# Editing an antibody against dynein light chain roadblock

The binder covers a mostly nonpolar patch of strands on dynein light chain roadblock from Plasmodium falciparum, along with its charged rim and both ends of the chain. All structures and outcomes here are computed, with effects on binding inferred from models of the complex rather than measured.

Target: MWVIGILVVNSEGLIIKSTFDQQQSDLHASLLTQLSKKARDVIRELDPQNDINFLRLRSKKHEIMIAPDKDYTLIVVQDPYADKEKS

Starting antibody Fv: VH: QVQLQQSAAELARPGASVKMSCKASGYDDLFLAIHWIKQRPGQGLEWIGYIIVSFSLTEYNQKFRDKTTLTADKSSSTAYMQLSSLTSEDSAVYYCARLDYQLNYWDYWGQGTLVTVSA VL: QAVVTQESALTTSPGETVTLTCRSSTGAVTERSYANWVQEKPDHLFTGLIGGNNNRAPGVPARFSGSLIGDKAALTITGAQTEDEAIYFCALNYDYLAVFGGGTKLTVL

Computed backbone of the complex, before any changes:
């Protein structure tokens, strides 16, 4: 819920909005849009009448939410931590 | 500047559903995150969840996941919250608030929607 | 689930410095707790004061400051004024959620 960073990428892969520096923006956009496209392909292969709403990745240090839309893809990076003993 | 206008108070019977709205004006950004907060008299504040309006991306407090449904209409910059299976514990004022994602604080608050559940 | 604890009430006088605290039941409040402070004045008037532990929102008087003191978040009002009489809520980041404290009623007289 507390945002570490936001990235909005259009359908052509162009970064429209980013709170990251340029290097991190390019890295996140490149990797996460590829992952999002593959996830959409998987959902449509399993059921052609279905589509992905969003993809949520929880890693050890972050949660990344990816919401593909017709014209844009939203990427939100959040800090999952609220407890020093949570690992 | 940015204003959040919430819908009128609701009076409902137990078991019913209500749907309230939060219209953002004076703001034209692809990233509009509307958070919902419950205040019962004497109980303080409880965070319900949020929706990013343009993408309908939601996150819920698990306590409210089965009680609430967050939706949005991006063309009107309006967020909605539906409360289902109402009980007396749902009687409260419900606020919408916008999150400023750079400083991570709720910078604009709606005026609140009072929900009263009575038999 | 985490419980966030605040003083239920504090009384101060105009010109005095008062500190409100915010404690987590699950551990120390840290920079990753993203402590948030919200003021409620009469007639349900909410104003965001502090975000990200210590970032003062635009337009908030400089007498309000946020900090981490020991294992707690703190809101300090340096030179309290009568219009600061209000209820102050803190919220902490806990497992992707915001958890509010019970609020501190500050009386200034």

Numbering is sequential along each chain. Binder residues are marked VH or VL, and all others are the target's.

## Trial 1: VH Y to V at position 101

Q: What happens when this CDR-H3 ring becomes a small branched side chain?

A: Predicted binding is unchanged. Tyrosine lies against V3, I6, K17 and T19 and hydrogen-bonds to K17, while valine keeps only I6. VH Q102 now reaches T19, which may compensate. The starting design remains the running best.

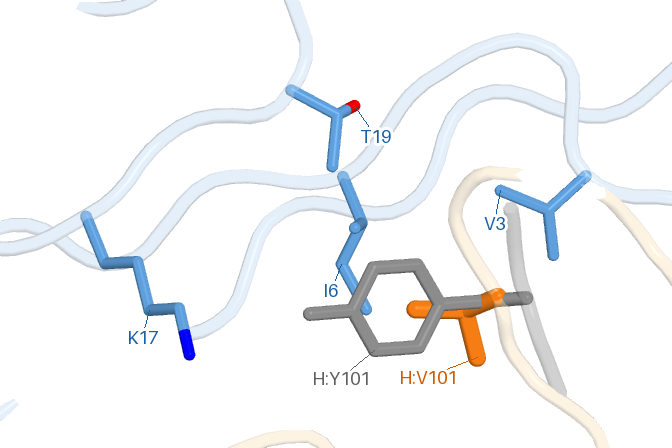
VH Y to V at position 101 near V3, I6, K17 and T19, with the old side chain gray, the new one orange and the target blue. These views use one predicted model apiece and draw its polar contacts as dashes; the text goes by what most predictions agree on, which may be fewer bonds.

## Trial 2: VH D to T at position 29, VH F to W at position 55

Q: How does removing a CDR-H1 charge and enlarging a CDR-H2 ring turn out?

A: The pair scores level with the running best and is not kept. Threonine gives up the salt bridge to K17. Tryptophan retains A67, Y72 and L74, reaches V8 and hydrogen-bonds to the backbone of A67 and Y72, so gains may offset losses.

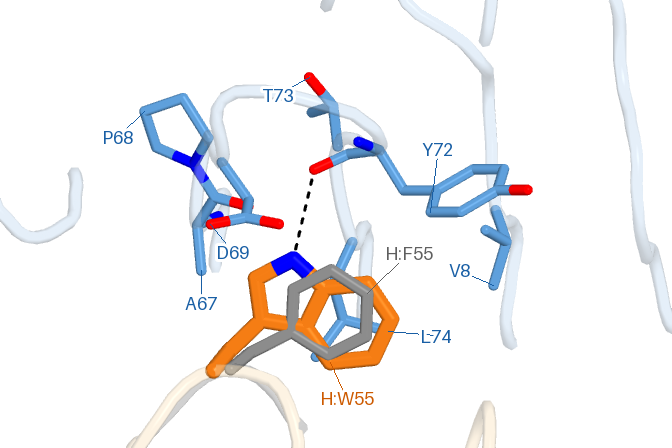
VH F to W at position 55, with V8, A67, Y72 and L74.

## Trial 3: VH F to L at position 55, VL Y to R at position 34

Q: What if leucine and arginine replace these two aromatics?

A: Predicted affinity is lower, and both edits are dropped. Originally VH F55 rests against A67, D69 and Y72 through L74, while VL Y34 touches W2 and hydrogen-bonds to D79. The variant cannot be placed reliably, so there are no new contacts to explain the decline.

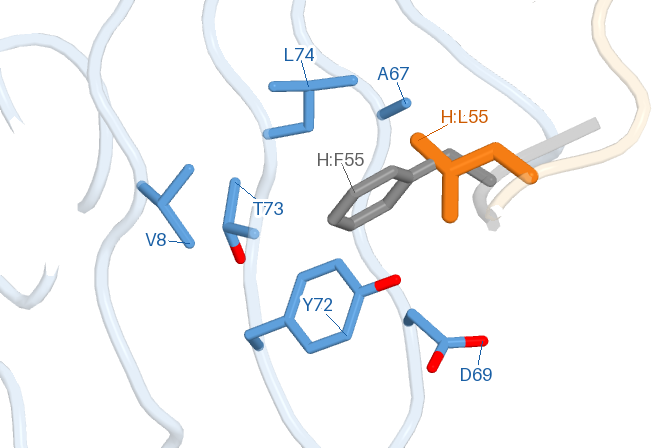
VH F to L at position 55, with A67, D69, Y72 and L74.

## Trial 4: VH E to T at position 59, VL N to G at position 93

Q: What comes of smaller side chains in CDR-H2 and CDR-L3?

A: The modelled interface improves, making this the running best. Glutamate forms a salt bridge with R56 but sits near the like-charged E63; threonine hydrogen-bonds to R56 without that repulsion. Glycine gives up asparagine's hold on W2 and the D79 backbone, yet backbone hydrogen bonds appear from VL S33 to W2 and VL Y96 to P80. The loops may settle more easily, though neither edit can take sole credit.

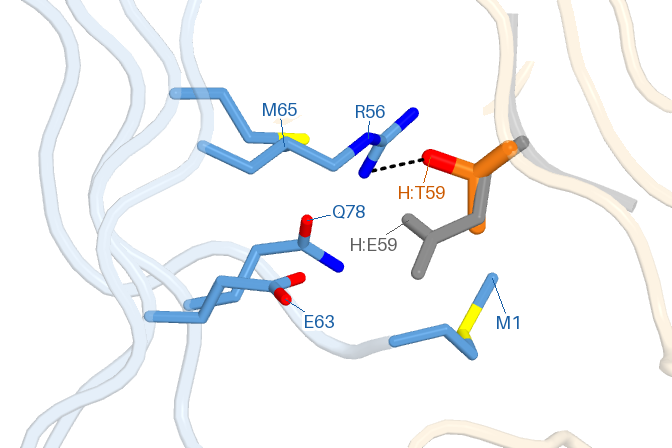
VH E to T at position 59, with R56, E63 and Q78.

## Trial 5: VH L to K at position 30, VH L to S at position 57

Q: How do polar replacements for these leucines fare?

A: Predicted affinity holds steady, and the running best stays. Lysine keeps Y72 and adds V8, plausibly through its long carbon stem. Serine exchanges nonpolar contact with F54, M65 and A67 for a hydrogen bond to R56.

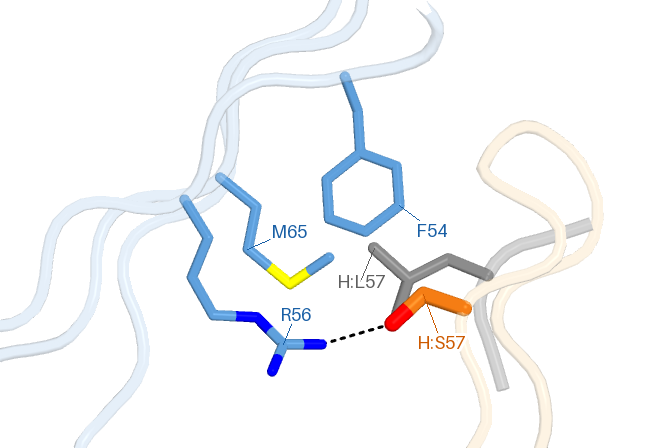
VH L to S at position 57, with F54, R56 and M65, the old binder overlaid on the new pose.

## Trial 6: VH L to Q at position 57

Q: And glutamine here, on its own?

A: It scores about the same and is not adopted. Of leucine's partners it keeps only M65. Meanwhile VH F31 gains V3 and V76, so small shifts elsewhere may absorb the loss.

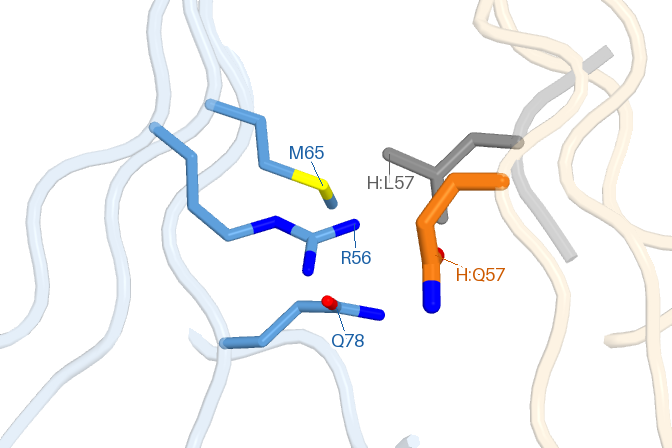
VH L to Q at position 57, with R56, M65 and Q78, the old binder overlaid on the new pose.

## Trial 7: VL R to T at position 32, VL Y to D at position 94

Q: What follows from these edits facing the target's tail?

A: By the model, this design is less likely to bind, so it is set aside. Arginine's salt bridge to D79 and contact with Y81 disappear, as does tyrosine's contact with D83. Both replacements only graze the target. Making the binder more negative beside an acidic stretch probably hurts.

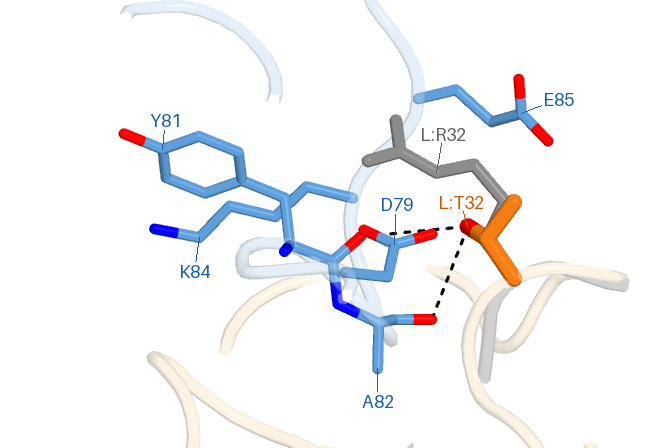
VL R to T at position 32, with D79, Y81 and A82.

## Trial 8: VH L to M at position 57

Q: What does a longer, flexible nonpolar side chain do here?

A: Predicted binding is unchanged, and leucine stays. Methionine keeps F54, M65 and A67 and extends to L74 and V76. With serine and glutamine also tolerated, this position seems to ask for little.

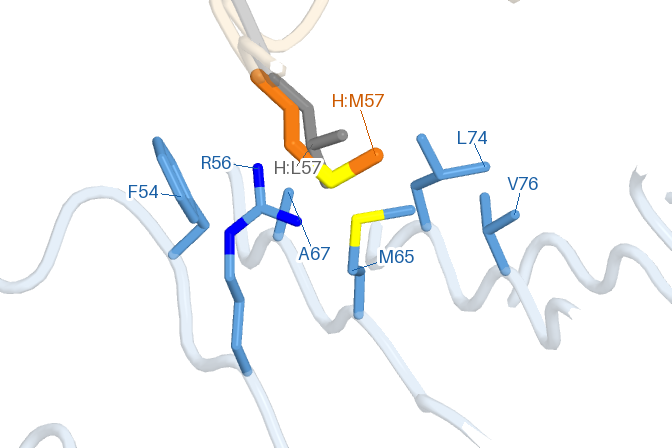
VH L to M at position 57, with F54, M65, A67, L74 and V76.

## Trial 9: VH F to Y at position 55, VL L to R at position 97

Q: What is the effect of a hydroxyl in CDR-H2 and a charge in CDR-L3?

A: The modelled interface deteriorates, and neither edit is kept. Tyrosine retains A67, D69 and L74 but loses Y72. Arginine, like leucine, hardly meets M1. A hydroxyl or charge without a partner could be costly, but the contacts do not settle the cause.

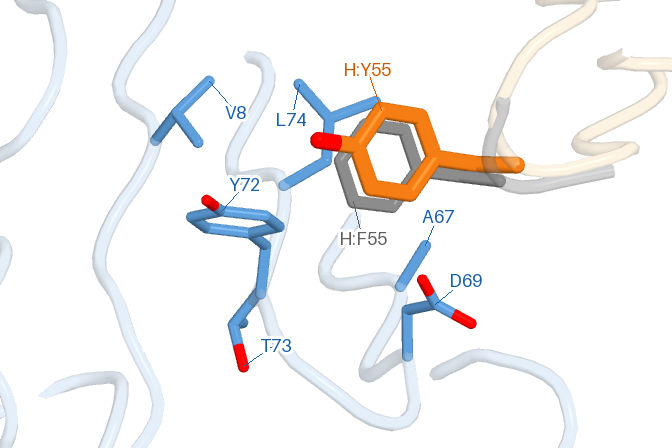
VH F to Y at position 55, with A67, D69, Y72 and L74.

## Trial 10: VH W to L at position 106, VL Y to M at position 96

Q: How does the design respond to aliphatic side chains in CDR-H3 and CDR-L3?

A: It scores below the running best and is discarded. Leucine loses tryptophan's contact with W2. Methionine touches E63 and Q78 and keeps the backbone bond to M1, but loses tyrosine's hydrogen bonds to R58 and the P80 backbone. A nonpolar side chain may suit this polar spot poorly, though either edit could be responsible.

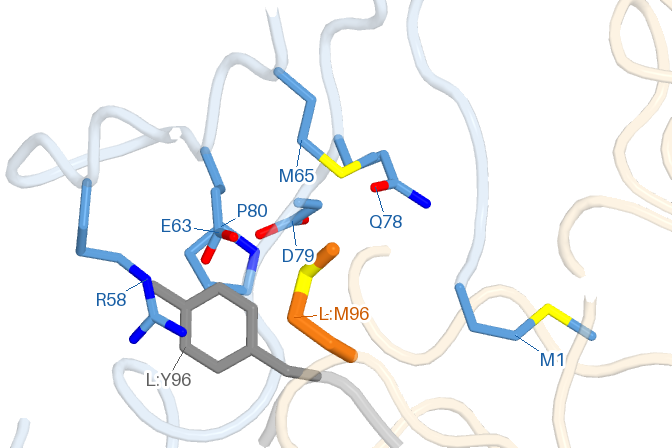
VL Y to M at position 96, with M1, R58, E63, Q78 and P80.

## Trial 11: VH F to V at position 31, VL Y to N at position 96

Q: What about trading these rings for valine and asparagine?

A: Predicted affinity is higher, and this becomes the running best. Valine touches I6 just as phenylalanine does. Asparagine gives up tyrosine's contacts with M1, R58 and P80 but hydrogen-bonds to E63, while VL D95 regains a salt bridge to R58. A compact polar group may suit these charges, though the edits are not tested separately.

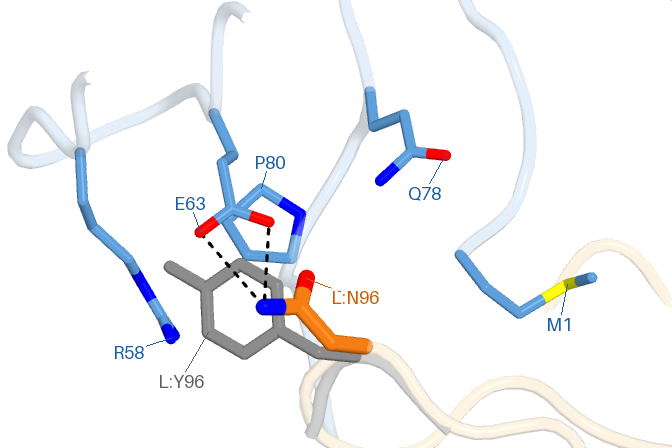
VL Y to N at position 96, with R58, E63 and Q78.

## Trial 12: VH T to E at position 58, VL V to N at position 29

Q: What results from editing side chains that have no firm target contact?

A: Predicted binding is reduced, so the running best stands. VH position 58 keeps its backbone hydrogen bond to R56, and VL position 29 has no lasting contact before or after. The contacts leave this outcome unexplained.

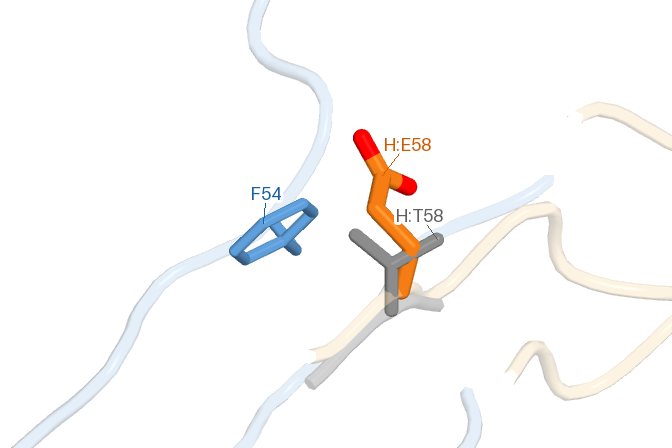
VH T to E at position 58, with F54.

## Trial 13: VH T to E at position 59

Q: What happens when the original glutamate returns?

A: The design scores much like the running best, and threonine stays. Glutamate trades the R56 hydrogen bond for one to Q78 and again lies near E63. This suggests that VL G93 mattered more in trial 4, although the surrounding design has since changed.

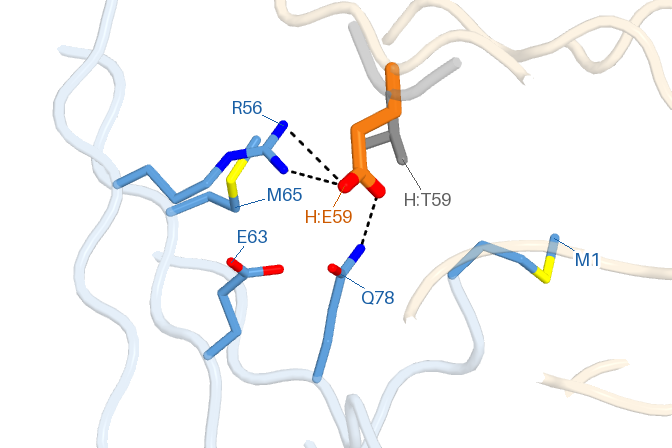
VH T to E at position 59, with R56, E63 and Q78.

## Trial 14: VH T to R at position 58, VL A to Y at position 98

Q: How does the interface take larger side chains at these sites?

A: Predicted affinity is far lower, and the edits are dropped. Beforehand, VH T58 bonds to R56 through its backbone and VL A98 nestles against M1 and W2. The variant yields no dependable arrangement. Tyrosine may crowd the target's N-terminus, or arginine may be repelled by R56, but both ideas are conjecture.

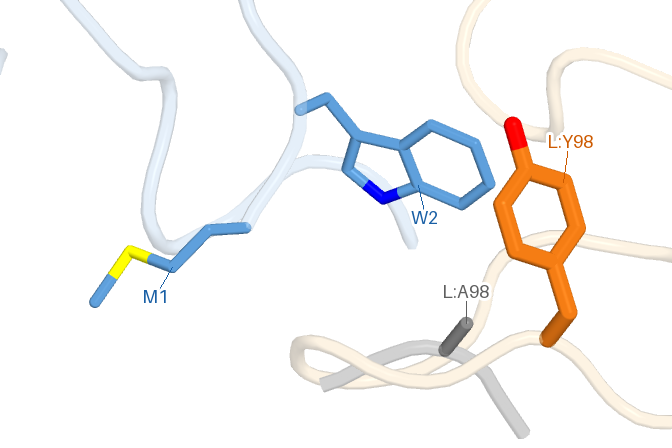
VL A to Y at position 98, with M1 and W2.

## Trial 15: VH L to F at position 99

Q: What does an aromatic ring do at the base of CDR-H3?

A: Predicted binding is improved, and the edit is kept. Leucine touches W2, whereas phenylalanine touches both M1 and W2, even as VH W106 loses W2. This lone edit probably gives the nonpolar N-terminal side chains a better-fitting surface.

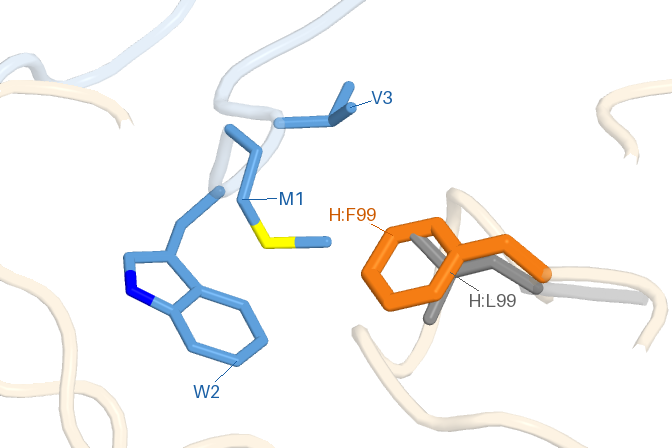
VH L to F at position 99, with M1, W2 and V3.

## The resulting design

The overall best carries VH V31, T59 and F99 with VL G93 and N96. It scores far above the start, and its predicted interface is moderately confident.

Final sequence: VH: QVQLQQSAAELARPGASVKMSCKASGYDDLVLAIHWIKQRPGQGLEWIGYIIVSFSLTTYNQKFRDKTTLTADKSSSTAYMQLSSLTSEDSAVYYCARFDYQLNYWDYWGQGTLVTVSA VL: QAVVTQESALTTSPGETVTLTCRSSTGAVTERSYANWVQEKPDHLFTGLIGGNNNRAPGVPARFSGSLIGDKAALTITGAQTEDEAIYFCALGYDNLAVFGGGTKLTVL

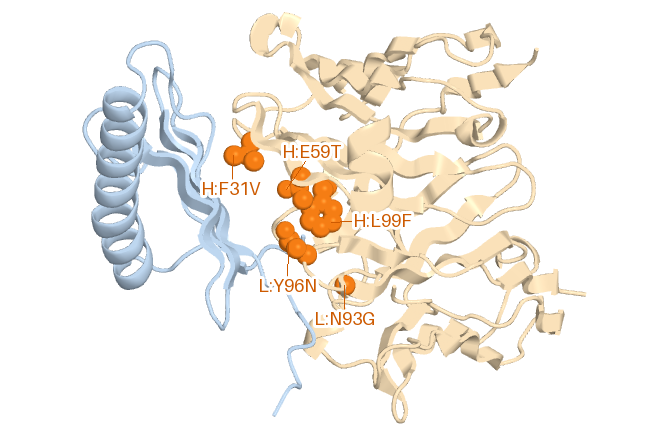
The final complex, with the target pale blue, the binder pale orange and the changed side chains as orange spheres.

## What this target wants

The predictions favor enclosing M1 and W2 with aromatics at VH 99 and VL 34 and a small alanine at VL 98. On the strands, they favor phenylalanine or tryptophan at VH 55, against A67, Y72 and L74. Valine suffices at VH 31 and 101 beside I6, and VH 57 tolerates varied chemistry.

Along the charged rim, the favored design has VL R32 facing D79, VL D95 facing R58, a compact polar VL N96 by E63, and glycine at VL 93. The models argue against making the binder more negative near the acidic tail, adding bulk at VL 98, or placing charge at VH 58. Each of these cautions comes from paired edits and is therefore tentative.